# Changes to a nanobody against a DUF2185 domain-containing protein

The target was a DUF2185 domain-containing protein from Pseudomonadota: MFDDLRLGVYCCGHVFRRERAVLLVVRDGTDWQFLCGGVDHSDPDEPYHVCIAGLLDEDGTLAEVSDLAPDAEAERQRPGADWLRTLGCH

The starting nanobody, numbered sequentially rather than by an antibody scheme: QLQLVESGGGLVQAGGSMRLSCAASGSIIGYISGWHRQAPGKQRELVAAINSRGTDYDDSVKGRFTISRDNTKNTVYLQMNSLKVEDTAVYYCARWKYLNPEDPYWGQGTQVTVSS

Predicted complex (target, then binder):
């Protein structure tokens, strides 16, 4: 559960424009990145900085990753599917 | 800093195969991984990219090259089959962040030479 719905997070252009679903969530340090999961990010205006509330309004299942540790990622096959989490080492 | 070490290059006959490896000194979590190549007098070009969800290839290598990774070893591989003289280049592994692709970490490069 995200405790502060005004939390600022990042997203890729595909997610921002609602062209693709969020299938990959990456913590870069303490930052949050909500990504389509593609390798084709060429939008020069990236990253987009939005409130988490806006992403949750589109897809409430994103709250399921609210416990994702810093420097970790979570990925899923499709919206509503279970998240596979991977932790990074420093 | 993340350090990248390539291996596996060398000389090969046209039609042959070669496998490149790229080991990272730390976790590759949160990065896109890939291979670029640079032939003499040409610009460095992306050959293949991979993340946890999929792959993408330059059209010139589709069907011949396969990128893969092993997260437990922090290692990315490039399997190159049906090699052509035109594939001759220095091959560089790279890692870049999803939302900052202009500033990749680069390996030192490994020469691949395809003779006819």
């Amino acid at each position: 559960m995200f405790d502060d719905l005004r939390l600022g997070v990042y997203c890729c252009g595909h997610v921002f424009r609602r062209e693709r679903a969020v299938l990959l969530v990456v913590r870069d340090g303490t930052d949050w990145q909500f990504l389509c999961g593609g390798v084709d990010h060429s939008d020069p205006d990236e990253p987009y900085h939005v409130c988490i509330a806006g992403l949750l309004d589109e897809d409430g299942t994103l709250a399921e990753v609210s416990d994702l540790a810093p420097d970790a990622e979570a990925e899923r096959q499709r919206p509503g599917a279970d998240w596979l989490r991977t932790l990074g080492c420093h | 800093q993340l350090q990248l070490v390539e291996s596996g290059g060398g000389l090969v006959q046209a039609g042959g195969s070669m496998r490149l490896s790229c080991a990272a000194s730390g976790s590759i979590i949160g990065y896109i991984s890939g291979w670029h190549r640079q032939a003499p007098g040409k610009q460095r070009e992306l050959v293949a990219a991979i993340n946890s969800r999929g792959t993408d290839y330059d059209d010139s290598v589709k069907g011949r090259f396969t990128i893969s990774r092993d997260n437990t070893k922090n290692t990315v591989y490039l399997q190159m089959n049906s090699l052509k003289v035109e594939d001759t280049a220095v091959y560089y592994c790279a890692r870049w962040k999803y939302l900052n692709p202009e500033d990749p970490y680069w390996g030192q490069g490994t020469q691949v030479t395809v003779s006819s």

Every structure and outcome here reflects a computed view of the interface, not a laboratory measurement.

## Pro101 to Leu

Pro101, in the binder's CDR3, only grazed target His41. In the Leu variant, predicted recognition of the target was better. Leu101 rested against target Pro47, probably because the longer nonpolar side chain reached a surface that proline could not. This design became the parent sequence.

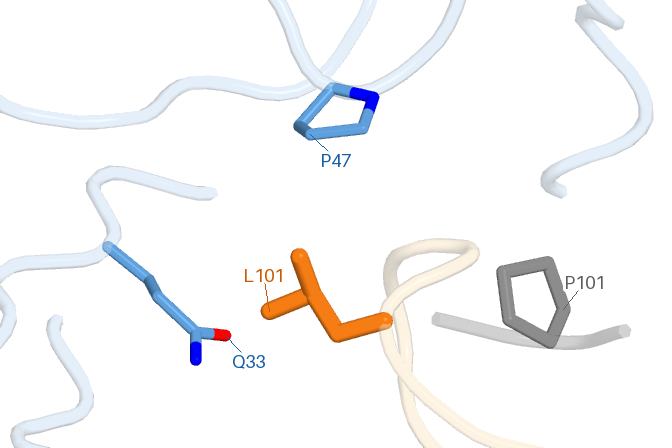
Pro101 (gray, old binder laid onto the new pose) to Leu (orange), with target Gln33 and Pro47 (blue). Dashes in these pictures mark polar contacts in a single prediction; the text counts only contacts that most of the models share.

## Ile29 to Leu

Ile29, in CDR1, lay against target Ala72, Glu73, Thr86 and Gly88. For the change to Leu, binding was expected to hold about level. Leucine kept the same contacts, suggesting that this patch accepted either shape of a similarly sized hydrophobic side chain. The parent sequence kept Ile29.

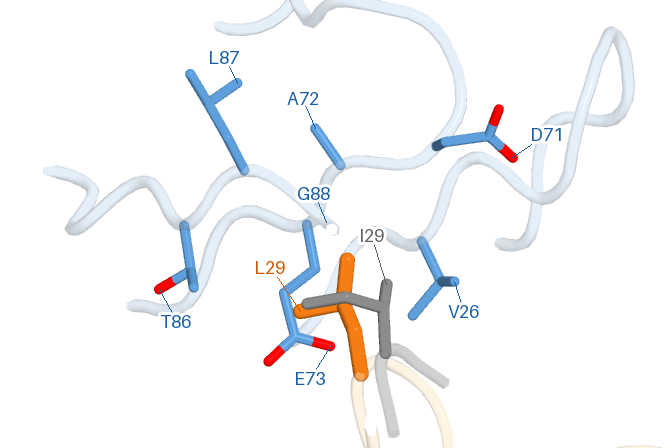
Ile29 to Leu, with target Ala72, Glu73, Thr86 and Gly88.

## Ile32 to Tyr

Ile32, also in CDR1, touched Val39 in a target loop. The takeaway for Tyr was that predicted binding deteriorated sharply. The binder could no longer be placed reliably, leaving no contacts to interpret, though the ring may have been too bulky for the space. The change was dropped.

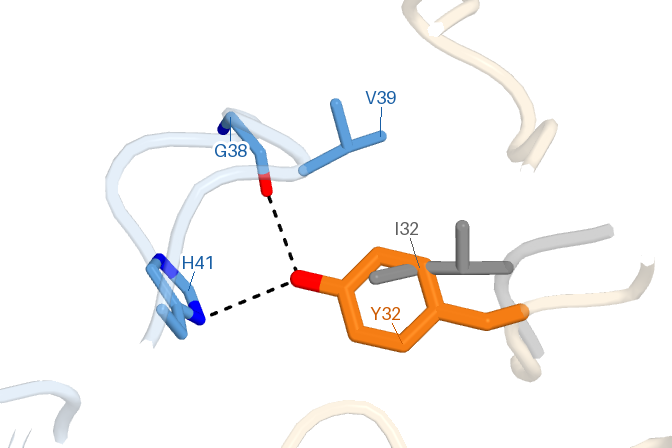
Ile32 to Tyr, with target Gly38, Val39 and His41.

## Lys97 to Leu

Lys97, in CDR3, formed a salt bridge with target Asp28. Introducing Leu brought a decline in modelled binding. Leu97 made no lasting contact, and although binder Ile29 now touched target Asp71, this apparently did not make up for the lost charge pair. Lys97 stayed.

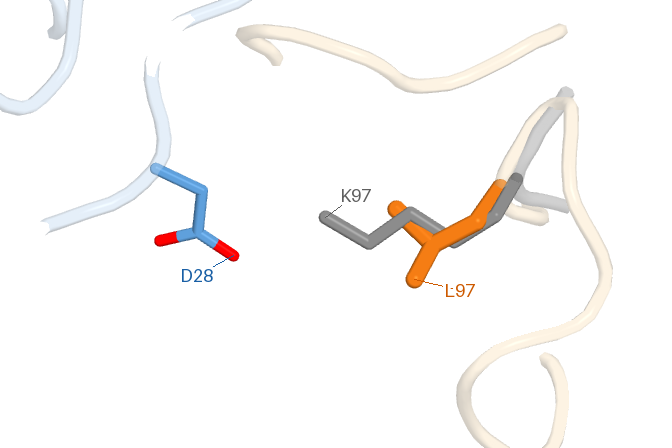
Lys97 to Leu, with target Asp28.

## Asn51 to Val

Asn51, in CDR2, hydrogen-bonded to the backbone of target Gly37 and leaned on target Val39. The Val variant was predicted to perform worse than the parent sequence.

Valine kept the Val39 contact but could not form the hydrogen bond, and binder Arg53 lost its packing against target Leu23 and Gly37. These losses seemed to outweigh gains elsewhere, including a salt bridge from binder Arg69 to target Glu73. Asn51 was retained.

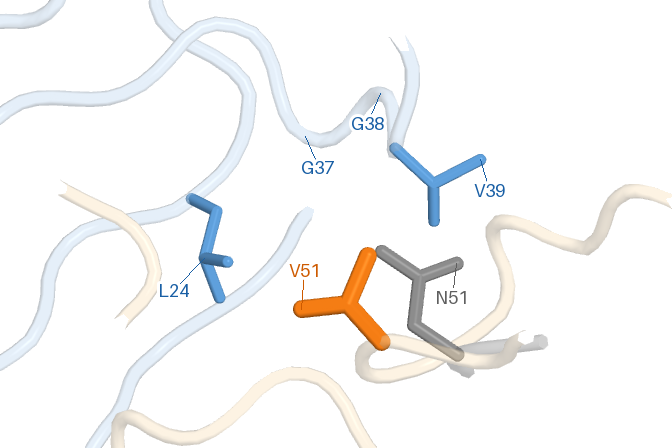
Asn51 to Val, with target Leu24, Gly37, Gly38 and Val39.

## Arg53 to Leu

Arg53, in CDR2, lay against target Leu23 and Gly37 and hydrogen-bonded to the backbone of target Arg76. In the Leu variant, computed recognition was better. Leucine gave up the hydrogen bond, kept the packing and also touched target Glu75. A compact hydrophobic group probably suited the Leu23 surface better than a long, charged one. The change joined Leu101 in the parent sequence.

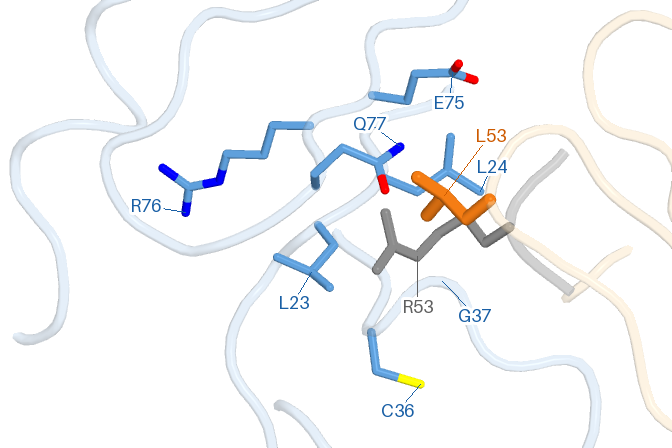
Arg53 to Leu, with target Leu23, Gly37, Glu75 and Arg76.

## Gly26 to Glu

Gly26, in CDR1, had no stable contact with the target. For the change to Glu, binding was expected to fall steeply. Glu26 also found no partner, but binder Ile29 lost target Ala72 and Leu87, and binder Glu102 came near the like-charged target Asp28. The effect was probably indirect, perhaps through a loop shape that required glycine. Gly26 stayed.

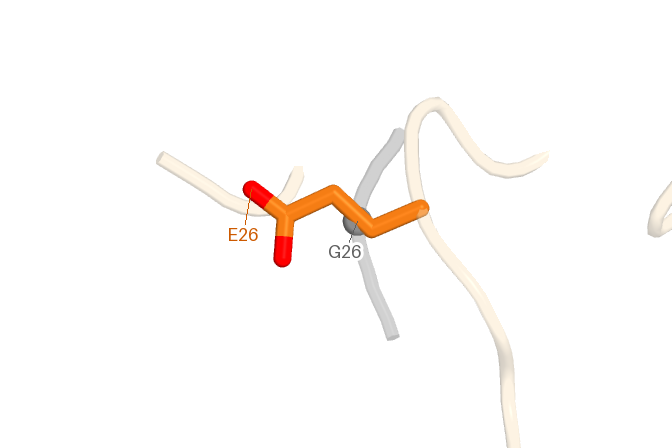
Gly26 to Glu, with no target residue near enough to draw.

## Ile29 to Lys

In the parent sequence, binder Ile29 now covered target Ala72, Glu73, Thr86, Leu87 and Gly88. The takeaway for Lys was a severe deterioration in predicted binding. Lysine still touched Glu73 and Thr86 and hydrogen-bonded to the Leu87 backbone, but lost the remaining packing. Despite the nearby acid, the patch appeared to favor nonpolar bulk over positive charge. The change was discarded.

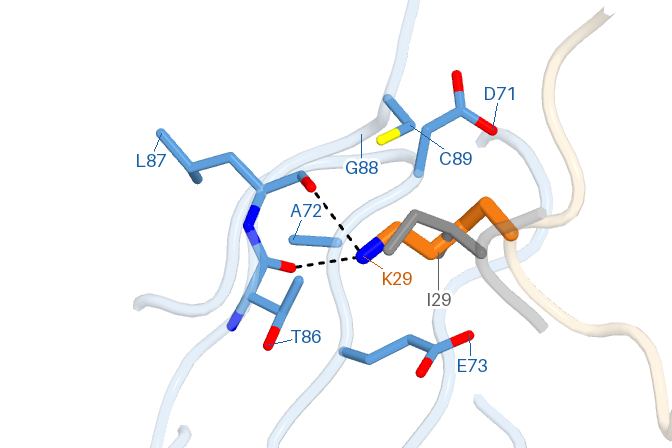
Ile29 to Lys, with target Ala72, Glu73, Thr86, Leu87 and Gly88.

## Gly30 to Thr

Gly30, in CDR1, hydrogen-bonded through its backbone to target Glu73. Introducing Thr gave a decline in computed binding. Threonine touched target Val26, Asp71 and Ala72, but that hydrogen bond disappeared, as did the one from the backbone of binder Tyr98 to target His41. Making room for a side chain likely shifted the binder, and gains such as a bond from binder Ser52 to Glu73 did not seem to compensate. Gly30 was kept.

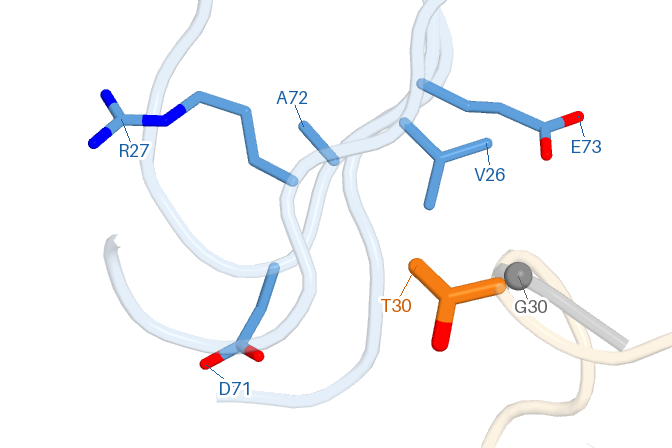
Gly30 to Thr, with target Val26, Asp71, Ala72 and Glu73.

## Gly30 to Glu

This design put Glu in place of the same binder glycine, whose backbone bonded to target Glu73. It was predicted to perform far worse than the parent sequence. Glu30 touched target Val26 and sat close to target Asp28 and Asp71. Charge repulsion on top of crowding could explain why it fared worse than threonine. The parent sequence was unchanged.

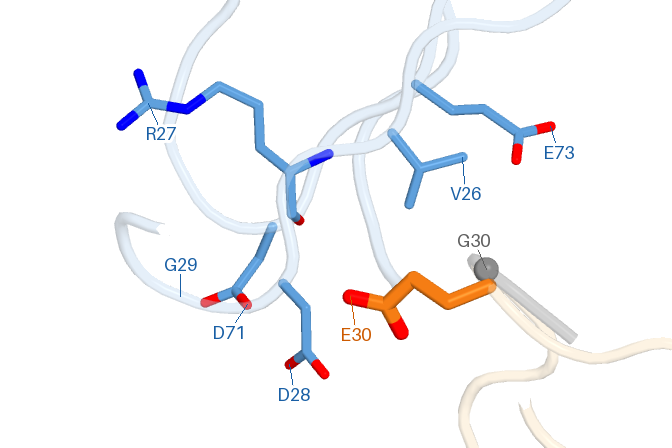
Gly30 to Glu, with target Val26, Asp28, Asp71 and Glu73.

## Gly26 to Ala

Binder Gly26, which had no steady partner on the target, gained only a methyl group here. In the Ala variant, modelled recognition was much poorer. Ala26 brushed target His90, and binder Ile29 again lost target Leu87. Since small, neutral alanine was costly just as glutamate was, the likely requirement was glycine's backbone freedom. Glycine was retained.

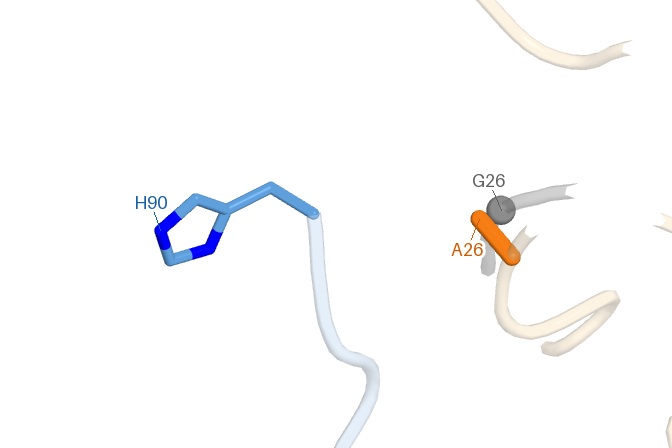
Gly26 to Ala, with target His90.

## Leu53 to Ser

Binder Leu53 rested on target Leu23, Gly37 and Glu75. For the change to Ser, binding was expected to fall a long way. Serine reached only Gly37 and was probably too short and polar to cover Leu23, which both leucine and arginine had touched. Leu53 stayed.

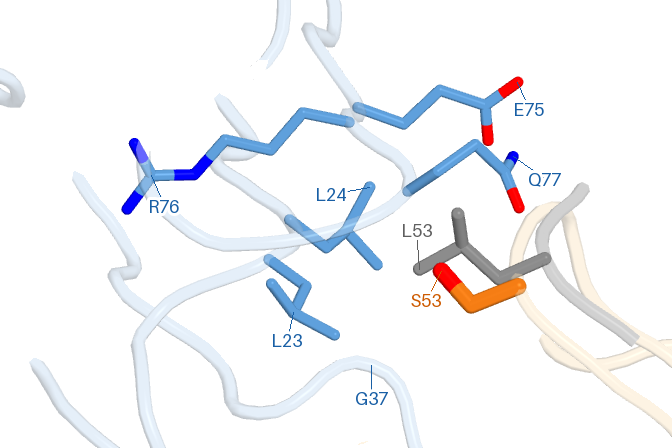
Leu53 to Ser, with target Leu23, Gly37 and Glu75.

## Ile29 to Thr

Binder Ile29 spanned target Ala72, Glu73 and the stretch from Thr86 to Gly88. The takeaway for Thr was that predicted binding deteriorated greatly. Threonine held on to only Glu73 and Gly88. It branches like isoleucine, whereas the tolerated leucine does not, so size and hydrophobicity seemed to matter more than branching. The change was not kept.

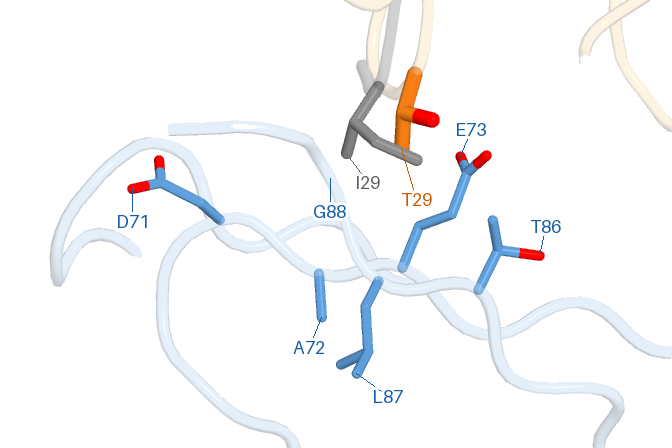
Ile29 to Thr, with target Ala72, Glu73, Thr86, Leu87 and Gly88.

## Leu101 to Phe

Binder Leu101 touched target Pro47. Introducing Phe produced an improvement in modelled binding. The ring kept that contact and extended to target Tyr10 and Gln33, probably because a broad aromatic face covered more of this surface. Phe101 was carried forward with Leu53 in the parent sequence.

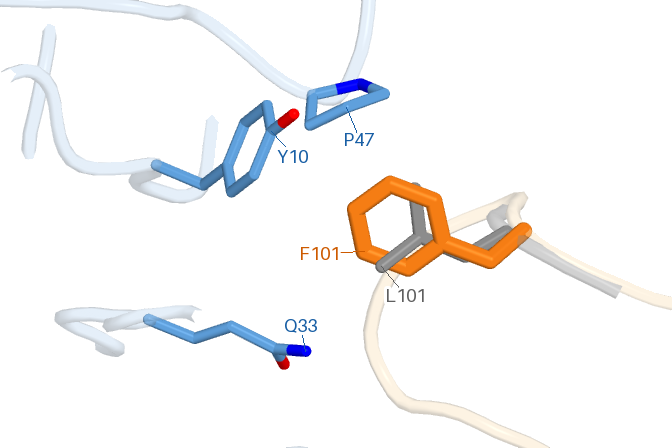
Leu101 to Phe, with target Tyr10, Gln33 and Pro47.

## Leu53 to Arg

Binder Leu53, now against target Leu23 and Gly37, was changed back to Arg. This design was predicted to perform worse than the parent sequence. Arginine kept the packing and regained its hydrogen bond to the backbone of target Arg76, so the contacts alone did not explain the result. Restraining and partly burying a flexible, charged side chain may have cost more than the bond returned. Leu53 remained.

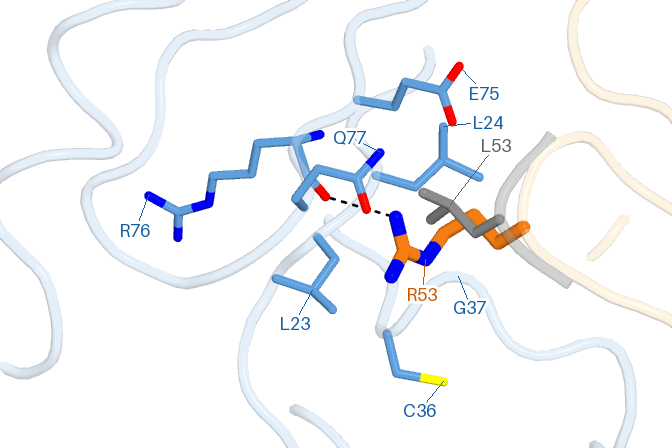
Leu53 to Arg, with target Leu23, Gly37 and Arg76.

## Tyr98 to Arg

Tyr98, in CDR3, nestled against target Leu24, Leu35 and His41, and its backbone hydrogen-bonded to that histidine. In the Arg variant, predicted recognition was far poorer. No dependable binding arrangement emerged. A charged group was plausibly a poor substitute for an aromatic ring beside the target's leucines. Tyr98 was kept.

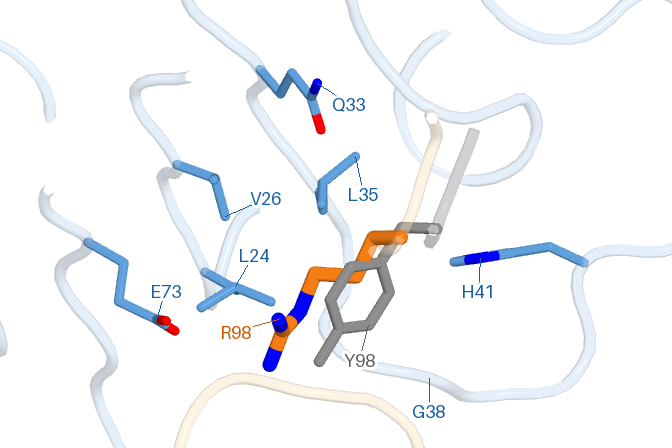
Tyr98 to Arg, with target Leu24, Val26, Leu35 and His41.

## Leu99 to His

Leu99, in CDR3, sat among target Cys12, Gln33, Leu35, Glu46 and Pro47. For the change to His, binding was expected to fall sharply. The binder's placement became too uncertain to assign contacts. A flat, polar ring may have fitted badly in a site suited to an aliphatic side chain. The change was dropped.

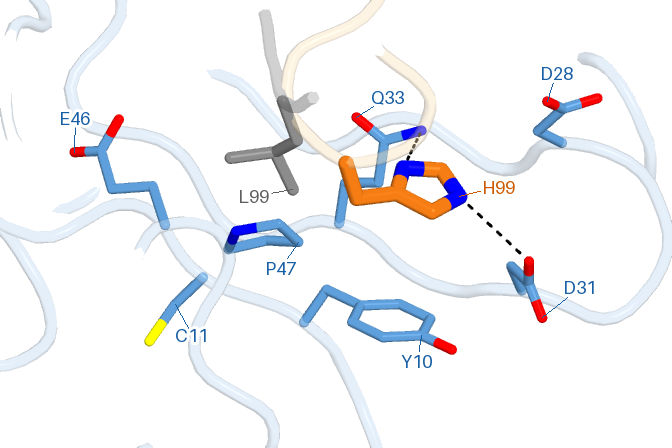
Leu99 to His, with target Cys11, Gln33, Glu46 and Pro47.

## Phe101 to Pro

Binder Phe101, which covered target Tyr10, Gln33 and Pro47, was returned to Pro. The takeaway was that computed binding deteriorated. Proline made no persistent contact, supporting the inference that this position rewarded a nonpolar side chain with reach. Phe101 stayed.

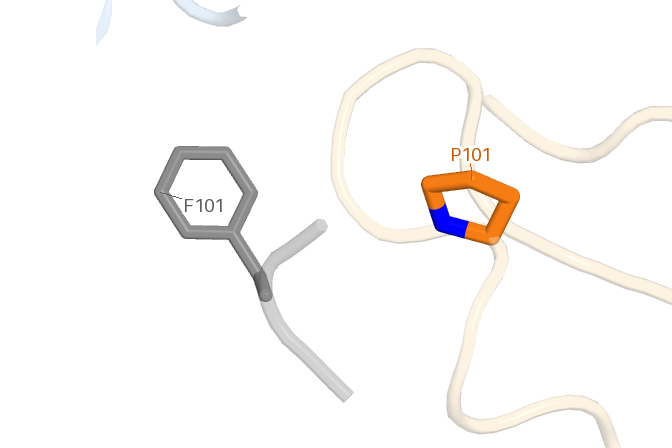
Phe101 to Pro, with the old binder laid onto the new pose and no target residue near enough to draw.

## The final design

The best design carried Arg53 to Leu and Pro101 to Phe. Its predicted binding was far better than that of the starting nanobody, with moderate confidence in the modelled interface.

Final sequence: QLQLVESGGGLVQAGGSMRLSCAASGSIIGYISGWHRQAPGKQRELVAAINSLGTDYDDSVKGRFTISRDNTKNTVYLQMNSLKVEDTAVYYCARWKYLNFEDPYWGQGTQVTVSS

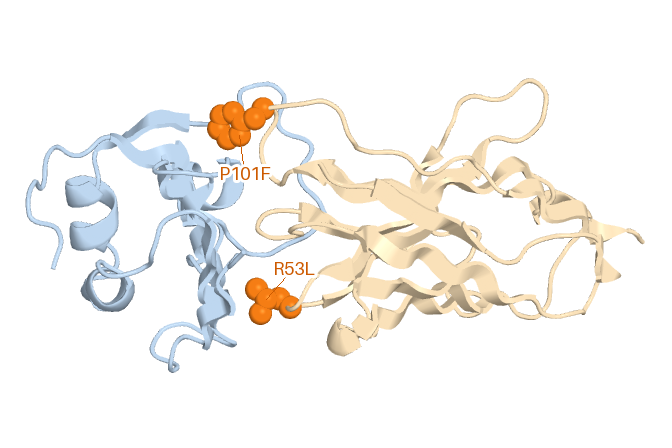
The final complex, with the target pale blue, the binder pale orange and the side chains that differ from the start as orange spheres.

## What the predictions favored

The predictions favored hydrophobic coverage from all three binder loops. In CDR3, this meant aromatic Tyr98 against target Leu24, Leu35 and His41, and aliphatic Leu99 near target Cys12, Leu35 and Pro47. It also meant a large nonpolar residue at 101, with Phe the best tried, over target Tyr10, Gln33 and Pro47. CDR2 did best with Leu53 on target Leu23, and CDR1 with Ile or Leu at 29 across target Ala72 and Thr86.

They also favored keeping binder Lys97 paired with target Asp28, binder Asn51 bonded to the backbone of target Gly37, and glycine at binder positions 26 and 30. The binder changes to avoid were polar or charged replacements at 29, 53, 98 and 99, a bulky ring in place of Ile32 beside target Val39, and negative charge near target Asp28 and Asp71.